The target is an ABM domain-containing protein from Oceanospirillaceae.

Target sequence: MTDSHLSNTSFLWVSAGLTVPEDKNPQTASEELAKLRLATIEEVGCFQFEVKPHNDNPRKFTLWEKWTDQEALTQHFQEPHTLHYLSLELTQVDYIEKLGDTL

Starting nanobody (both chains are numbered sequentially): QVQLQESGGGLVQAGGSLRLSCAASGSTFGLNIRGWYRQAPGKQRELVAVIYKDKPKYADSVKGRFTISRDNAKNTVYLQMDSLRPEDTAVYYCNALDPEENVKFYWGQGTQVTVSS

Modelled complex:
């Protein structure tokens, strides 16, 4: 067993909550988030990017993300697809939590 | 607080050039991703160019015609727009983003660019 088998314990996990503001259309946000997901899962440093709508609140979404490291996440915020989505101001961030690997 | 102020917009004929400036002031530490966006009437706001650590990226529609640059001493980002076309007509917004501190995203008030044929 070498250090290479242990290096994967340093993944960066992210959980984020988003809310569609009252003056924005939640269906539009859902469509644009789906496009963001499809583009994001093709990024080299992205292992997981899930966008989950809340069952009884069409204005809320929870994101479940897994990245190689912080540099991968920083690269994600430089991608045209990410910057385009943010520029639409369709959602507000309720929280972003950077998390370690599963205990 | 962060303030972003665009300048340099105006009316120009097709084929002409403009240079936009975006001066940032206030608590700008960490706002290391800087960009230009545009919004034409009835359309969604779209990315034009972004710069991080002096490495620019461009929308396909402006590659080879527009150049983003920054002057750290003046805390100012520029957009040199050459070979302008009528479809470049829009309000141009500058933007600053901290990718590590809750993804704070700041906008300027916008500057109008109108390209006449």
């Amino acid at each position: 067993m070498t250090d290479s088998h242990l290096s994967n314990t340093s993944f960066l996990w992210v959980s984020a909550g988003l809310t569609v503001p009252e003056d924005k259309n939640p269906q539009t946000a859902s469509e644009e988030l789906a496009k963001l997901r499809l583009a994001t899962i093709e990024e080299v440093g992205c292992f997981q990017f899930e966008v989950k709508p809340h069952n009884d609140n069409p204005r809320k979404f929870t994101l479940w993300e897994k990245w190689t490291d912080q540099e991968a996440l920083t690269q994600h915020f430089q991608e045209p697809h990410t910057l385009h989505y943010l520029s639409l101001e369709l959602t507000q961030v309720d929280y972003i939590e950077k998390l370690g690997d599963t205990l | 607080q962060v303030q972003l102020q665009e300048s340099g917009g105006g009316l120009v004929q097709a084929g002409g050039s403009l240079r936009l400036s975006c001066a940032a002031s206030g608590s700008t530490f960490g706002l290391n991703i800087r960009g230009w966006y545009r919004q034409a009437p009835g359309k969604q706001r779209e990315l034009v160019a972004v710069i991080y650590k002096d490495k620019p990226k461009y929308a396909d529609s402006v590659k080879g015609r527009f150049t983003i640059s920054r002057d750290n001493a003046k805390n100012t980002v520029y957009l040199q727009m050459d070979s302008l076309r009528p479809e470049d007509t829009a309000v141009y917004y500058c933007n600053a983003l901290d990718p590590e501190e809750n993804v704070k995203f700041y906008w300027g008030q916008g500057t109008q660019v109108t390209v006449s044929s």

All structures and effects below are predictions from a structural model, plausible but untested by experiment.

## Round 1

Y52P+P99G changes the binder's Tyr52 in CDR2 and Pro99 in CDR3. Neither has contacts to assign, because the starting baseline cannot be placed reliably on the target. Judged against that baseline, the pair confers essentially no change in predicted binding. The pose stays uncertain, and both substitutions are dropped.

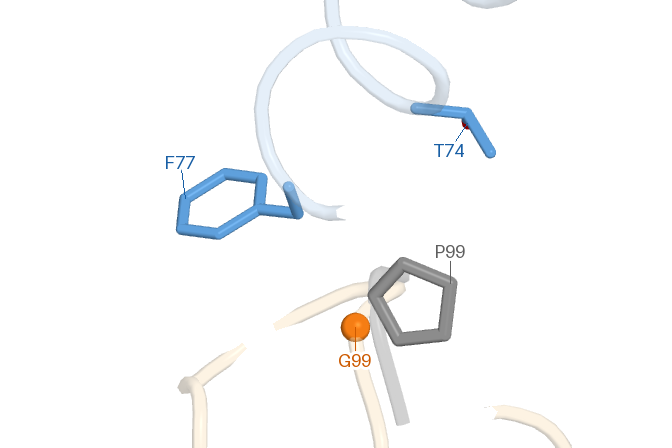
P99G near target Thr74 and Phe77, with the old side chain in gray, the new one in orange and target residues in blue. Throughout, dashed lines are the polar contacts of just the one model drawn; the description keeps to bonds found in a majority of the models.

## Round 2

P99V+E100T puts β-branched side chains at two adjacent CDR3 positions, neither with a known partner. The pair makes predicted binding no different. Removing the proline ring and a negative charge leaves the placement unresolved, and the baseline stays.

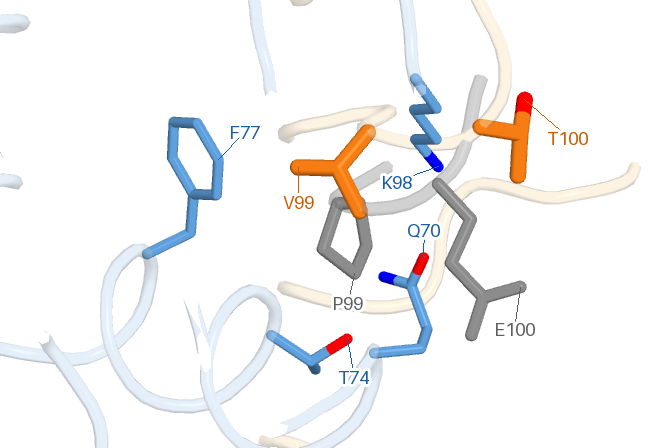
P99V+E100T with target Gln70, Thr74, Phe77 and Lys98.

## Round 3

V50E introduces an acid in CDR2, where the binder's Val50 has no established contacts. With Glu50 present, the binder's hold on the target is expected to loosen. No reliable pose emerges to explain this, though a charge could be costly if the position needs to be buried. Val50 stays.

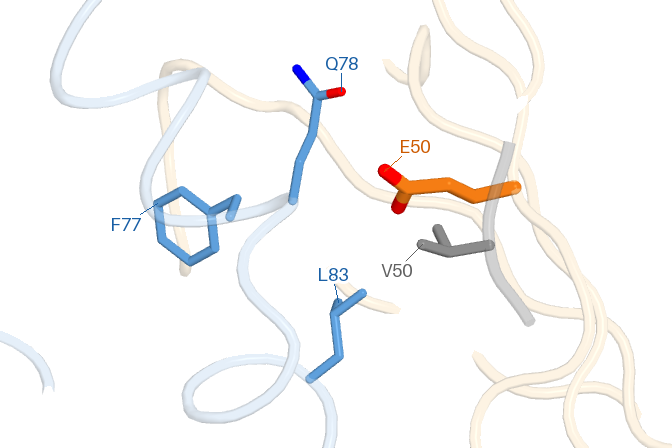
V50E with target Phe77, Gln78 and Leu83.

## Round 4

E100V swaps the CDR3 glutamate, still without a defined partner, for a small hydrophobic residue. The prediction: no change in binding. The binder's position remains uncertain, and the substitution is not kept.

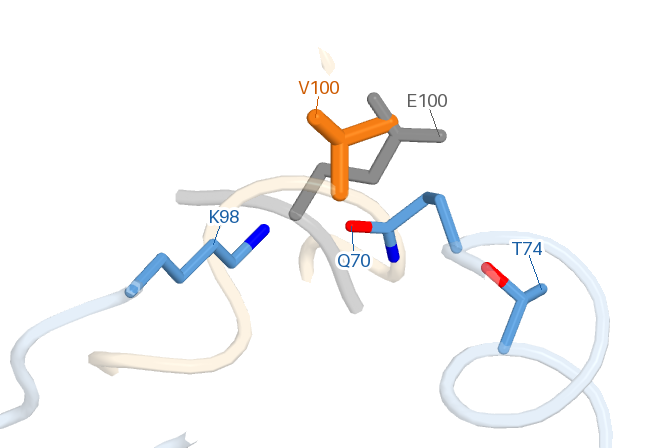
E100V with target Gln70, Thr74 and Lys98.

## Round 5

E100L puts a longer hydrophobic side chain at the same site. Against the baseline, it confers no appreciable change in modelled binding. The pose is again unresolved, suggesting that the charge on Glu100 is not the main obstacle. Leucine is set aside.

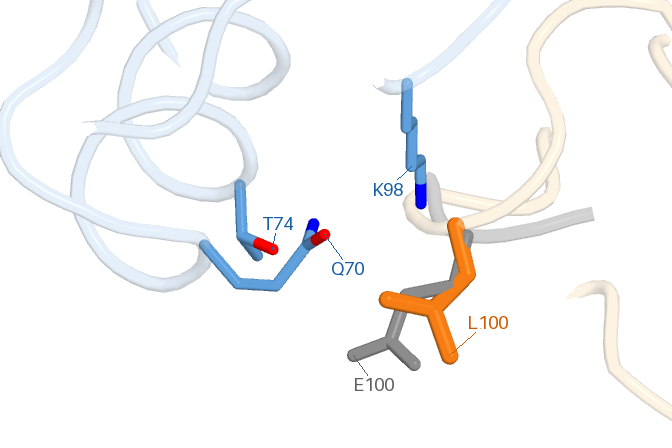
E100L with target Gln70, Thr74 and Lys98.

## Round 6

E101G removes the side chain of the next CDR3 glutamate, which also has no assignable contacts. It makes predicted binding stronger. The binder now takes a defined position, with Gly101 just grazing target Ile96. So faint a contact hardly explains the gain; more likely, glycine lets the loop bend suitably or relieves an unfavorable charge. E101G enters the baseline.

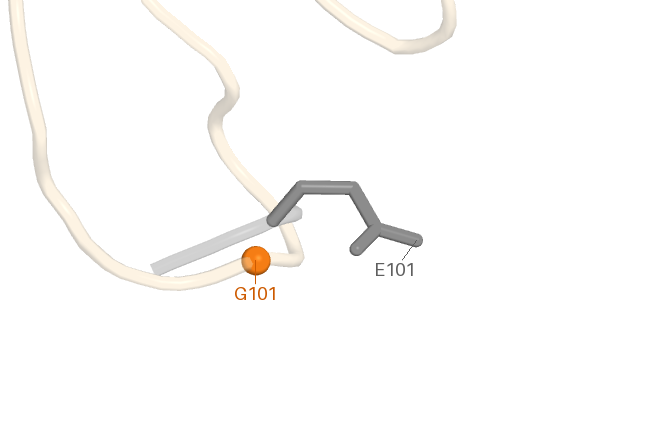
E101G, with no target residue near enough to draw.

## Round 7

L97Y+G101Y places two tyrosines in CDR3. The binder's Leu97 rests against target Phe77, while Gly101 brushes target Ile96. With both tyrosines present, the modelled hold loosens sharply. The defined pose is lost. A ring at 97 may crowd the target's Phe77, or one at 101 may undo the freedom glycine provides; the two cannot be separated. Neither is kept.

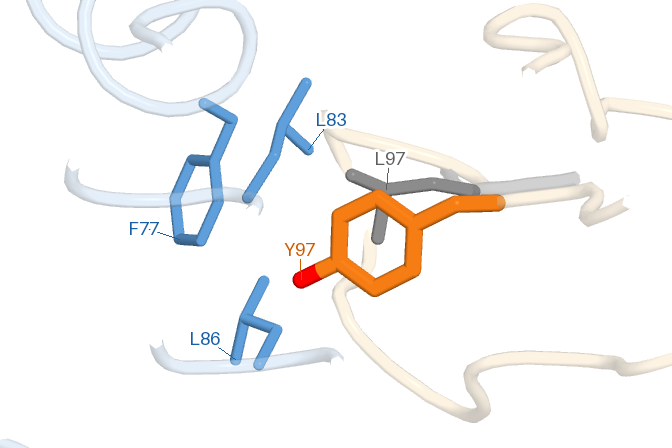
L97Y with target Phe77, Leu83 and Leu86.

## Round 8

V103I+F105M alters two hydrophobic CDR3 residues. The binder's Val103 touches target Phe77, Leu86 and Ile96, and its Phe105 touches only Leu86. The prediction: a much better binder.

Ile103 keeps the same partners, while Met105 extends along a target helix to meet Leu83, Leu86 and Ser87. The binder's Pro99 also settles onto target Phe77. Flexible methionine plausibly follows this surface better than a rigid ring, although the gain belongs to the pair. Both join the baseline.

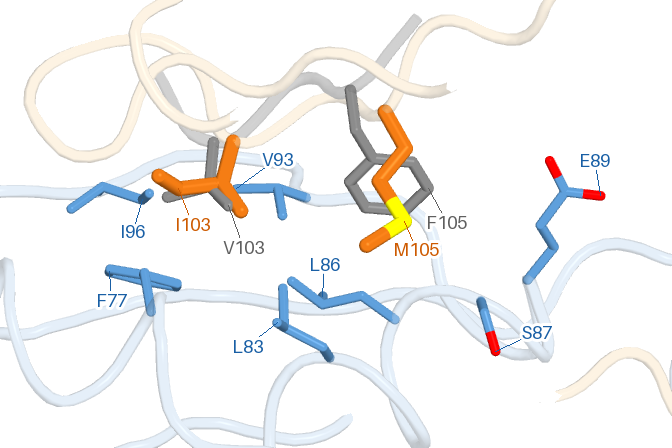
V103I+F105M with target Phe77, Leu83, Leu86, Ser87 and Ile96.

## Round 9

E100H+I103M again changes CDR3. The binder's Glu100 lies against target Gln70 and makes a backbone hydrogen bond to target Lys98; Ile103 contacts target Phe77, Leu86 and Ile96. Judged against the baseline, the pair confers diminished predicted binding.

His100 stays against Gln70 and hydrogen-bonds to it, but the bond to Lys98 disappears. Met103 trades Leu86 for target Val93. Either exchange could be responsible, and both substitutions are dropped.

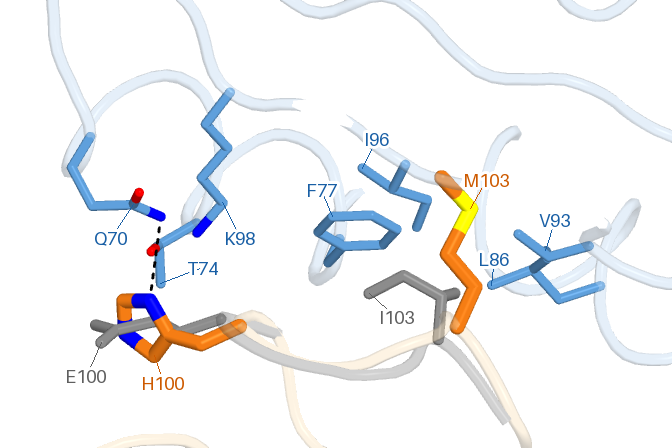
E100H+I103M with target Gln70, Phe77, Leu86, Val93, Ile96 and Lys98.

## Round 10

F29S+P99E replaces the binder's Phe29 in CDR1, which has no persistent target contact, and Pro99, which sits on target Thr74 and Phe77. The pair makes modelled binding weaker.

Ser29 also stays clear of the target. Glu99 keeps Phe77 but loses Thr74, and the binder's Glu100 leaves target Gln70 as its Leu97 gains target Leu86. Losing proline's rigidity may shift CDR3, but F29S could equally carry the cost. The baseline stands.

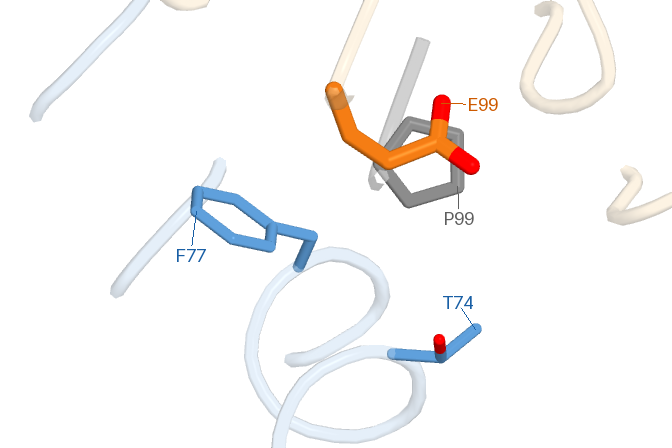
P99E with target Thr74 and Phe77.

## Round 11

I103M is now made alone, at the binder residue that spans target Phe77, Leu86 and Ile96. With methionine here, the hold is predicted to loosen.

Met103 again gives up Leu86 for target Val93, so this substitution could account for round 9 without any help from His100. The patch, where a target helix meets strand residues, seems to prefer a compact, branched side chain to a long, flexible one. Ile103 stays.

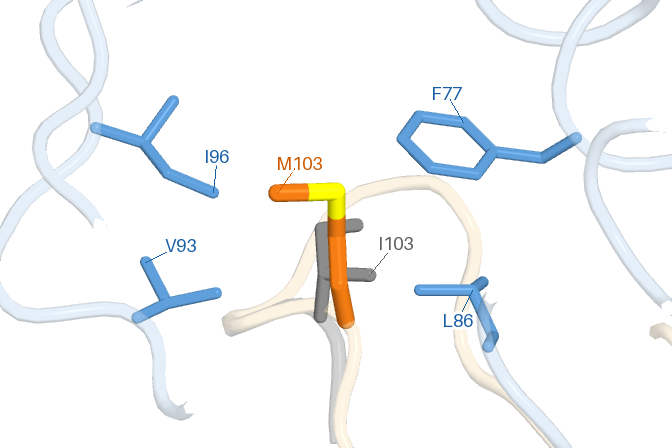
I103M with target Phe77, Leu86, Val93 and Ile96.

## Round 12

P56T+K57F changes CDR2. The binder's Pro56 has no lasting target contact, and its Lys57 forms a salt bridge with target Glu79. The prediction: a better binder.

Thr56 remains off the target, Phe57 leans on target Pro80, and the binder's Lys55 gains a hydrogen bond to target Gln75. Aromatic rings pack well against proline, but replacing Pro56 may also let the loop reposition, so neither substitution can take the credit. Both are carried forward.

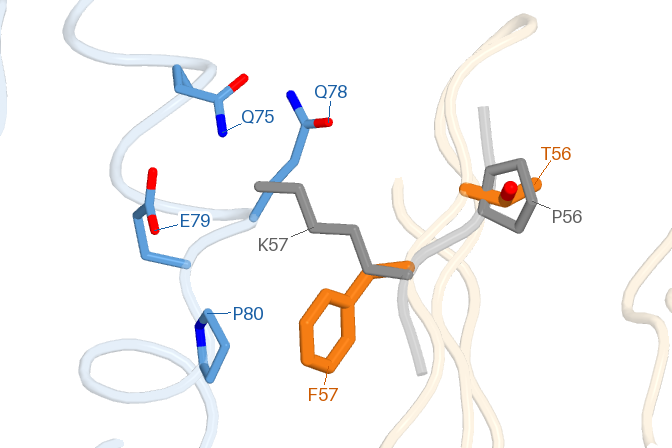
P56T+K57F with target Gln75, Gln78, Glu79 and Pro80.

## Round 13

F29S is made alone, removing a CDR1 ring that has no steady partner on the target. Relative to the baseline, it confers diminished predicted binding.

Ser29 makes no steady contact either, so the interface offers no explanation. Phe29 may support the loop from within the nanobody, and it is retained. This result also means that the loss in round 10 cannot be pinned on P99E.

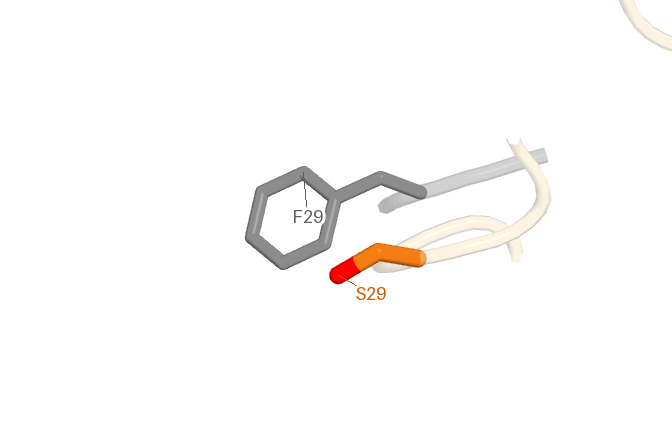
F29S, with no target residue close enough to show.

## Round 14

I33Y+F57I enlarges the binder's Ile33 in CDR1, which touches target Phe77 and Gln78, and removes the Phe57 ring from target Pro80. The pair makes predicted binding far weaker.

Tyr33 keeps both partners, and Ile57 moves to Gln78. Elsewhere, the binder's Leu47, Leu97 and Pro99 lose target Leu83, Phe77 and Thr74, respectively. A new salt bridge from binder Glu100 to target Lys98 and a contact from binder Ile103 to target Val93 do not compensate. The bulky tyrosine may pry the central packing apart, though it is not tested alone. Both are discarded.

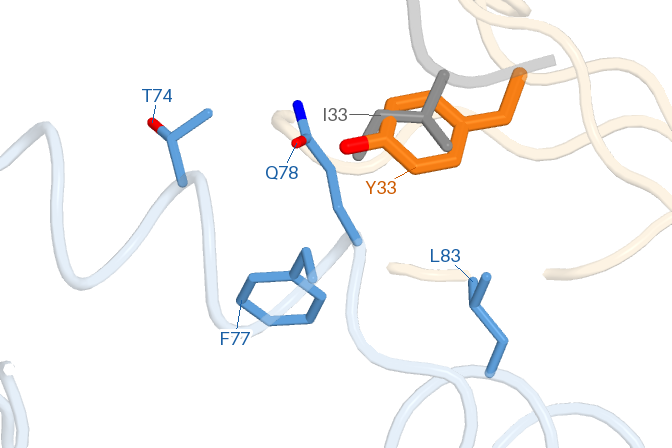
I33Y with target Thr74, Phe77, Gln78 and Leu83.

## Round 15

I103F+M105T enlarges one CDR3 side chain and shortens another. The binder's Ile103 contacts target Phe77, Leu86 and Ile96, and Met105 covers target Leu83, Leu86 and Ser87. With this pair present, the hold is expected to loosen greatly.

Phe103 adds target Leu63 and Val93, while Thr105 retains only Leu86. The binder's Asn102 and Trp107 gain target Ile96 and Glu89, but its Leu47 loses target Pro80 and its Lys55 loses the bond to target Gln75. The ring may tilt the binder while threonine leaves the helix poorly covered, so the extra contacts need not mean a better fit. Neither is kept.

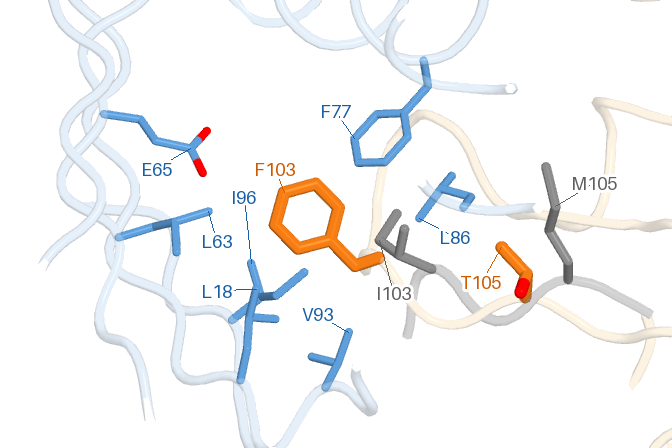
I103F+M105T with target Leu63, Phe77, Leu86, Val93 and Ile96.

## Round 16

K55Q+E100L removes two binder charges. Lys55 in CDR2 hydrogen-bonds to target Gln75, and Glu100 rests on target Gln70. The prediction: no real change in binding.

Gln55 bonds to target Gln78 instead. Leu100 keeps Gln70 and makes a backbone hydrogen bond to target Lys98, which needs no particular side chain. Neither charge appears essential, and the baseline is unchanged.

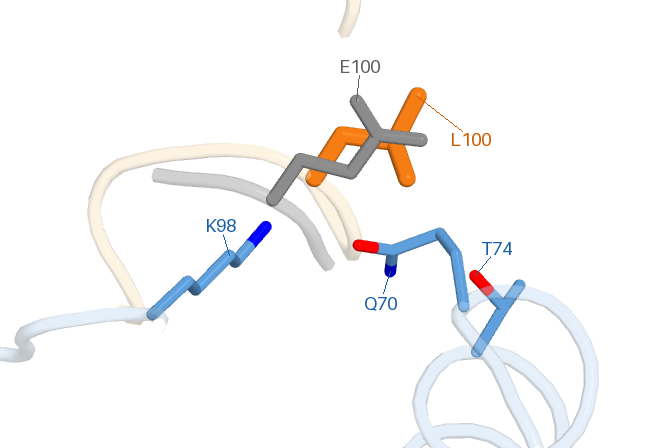
E100L with target Gln70, Thr74 and Lys98.

## Round 17

K55S+I103V shortens the binder's Lys55, bonded to target Gln75, and returns position 103, which contacts target Phe77, Leu86 and Ile96, to valine. Judged against the baseline, the pair confers improved predicted binding.

Ser55 only skims target Gln78, and Val103 touches just Phe77. These sparser contacts do not explain the gain, though smaller side chains might let the rest of the interface seat more comfortably. The result hints that Met105 mattered more than Ile103 in round 8. Both substitutions enter the baseline.

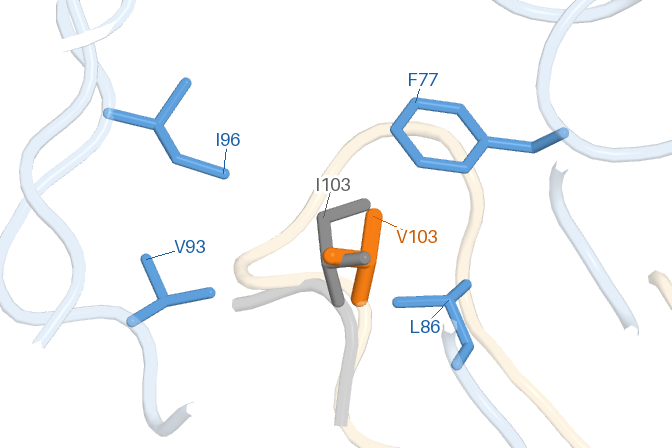
I103V with target Phe77, Leu86, Val93 and Ile96.

## Round 18

Y52M replaces the binder's CDR2 tyrosine, which lies against target Thr74 and Gln78. It makes modelled binding weaker.

Met52 keeps only Gln78. The binder's Glu100 picks up Thr74, but its Ile33 and Pro99 both lose target Phe77, and its Leu47 loses target Leu83. The broad ring probably braces the binder against the helix, an advantage that would not show in round 1, before any pose was established. Tyr52 stays.

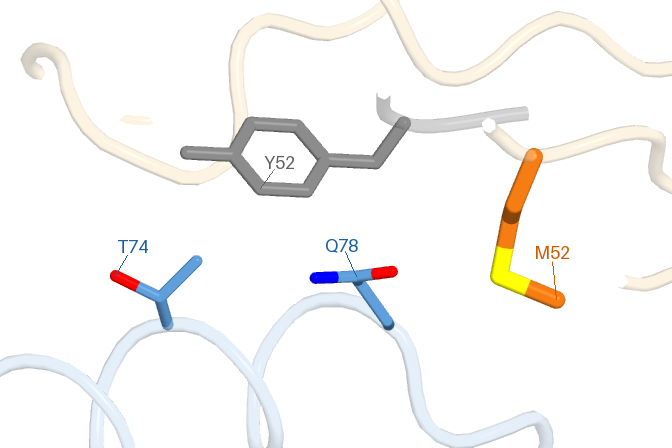
Y52M with target Thr74 and Gln78.

## Round 19

F57K restores the binder's original lysine in place of the ring resting on target Pro80. With Lys57 present, the hold is predicted to stay about the same.

Lysine lies against target Gln78 without re-forming its salt bridge to Glu79. The ring is thus apparently dispensable in this background, which raises the possibility that P56T contributed in round 12. The baseline keeps Phe57.

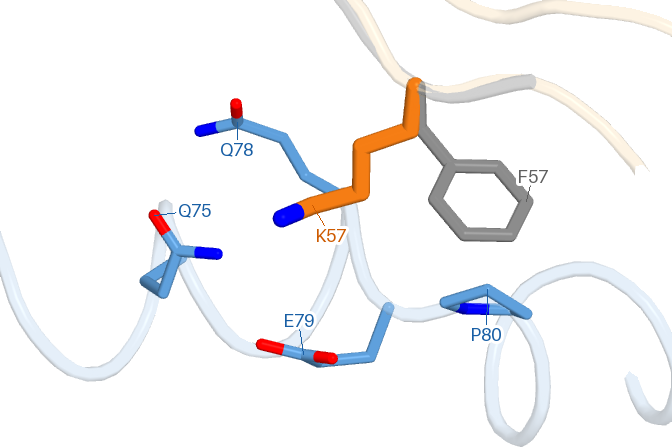
F57K with target Gln75, Gln78, Glu79 and Pro80.

## What the target wants

The best design is the baseline from round 17, K55S+P56T+K57F+E101G+F105M. It has a confidently modelled interface and is predicted to bind far better than the starting nanobody.

Final sequence: QVQLQESGGGLVQAGGSLRLSCAASGSTFGLNIRGWYRQAPGKQRELVAVIYKDSTFYADSVKGRFTISRDNAKNTVYLQMDSLRPEDTAVYYCNALDPEGNVKMYWGQGTQVTVSS

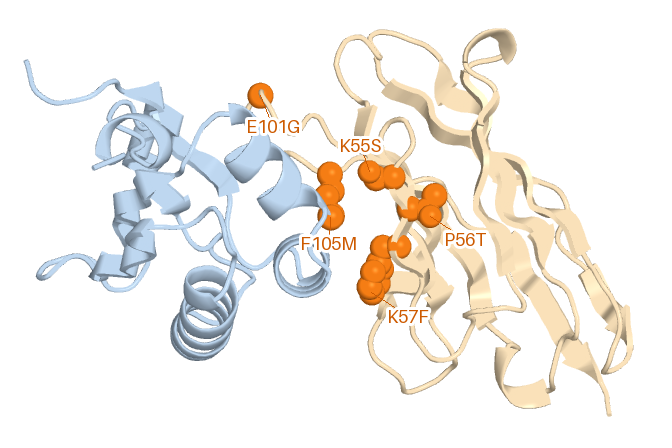
The whole final complex, with the target in pale blue, the binder in pale orange and side chains that differ from the start as orange spheres.

The predictions favor close hydrophobic packing along the target's helical face. Target Phe77 is central, met by the binder's Ile33, Leu97, Pro99 and Val103, while binder Tyr52 braces target Thr74 and Gln78. Target Leu83 is covered by binder Leu47, Val50 and Met105, with Met105 also reaching Leu86 and Ser87.

The binder's framework completes the interface. Tyr37 and Trp107 rest on target Ser87, and Gln44 on target Leu88. Arg45 hydrogen-bonds to the Ser87 backbone and forms a salt bridge with target Glu89, which also accepts a hydrogen bond from Trp107. None of these binder positions is varied here.

On the binder, the predictions favor glycine at 101, a compact β-branched residue at 103, flexible methionine at 105, tyrosine at 52 and phenylalanine at 29, even though that ring stays off the target. Serine at 55 and threonine at 56 are supported only as parts of pairs, and positions 57 and 100 accept either charged or hydrophobic residues.

They disfavor an acid at 50 and methionine at 52 or 103. Above all, they warn against crowding target Phe77: every pair that puts an aromatic ring beside it, at binder position 33, 97 or 103, is predicted to bind far worse, although none of those rings is tested alone.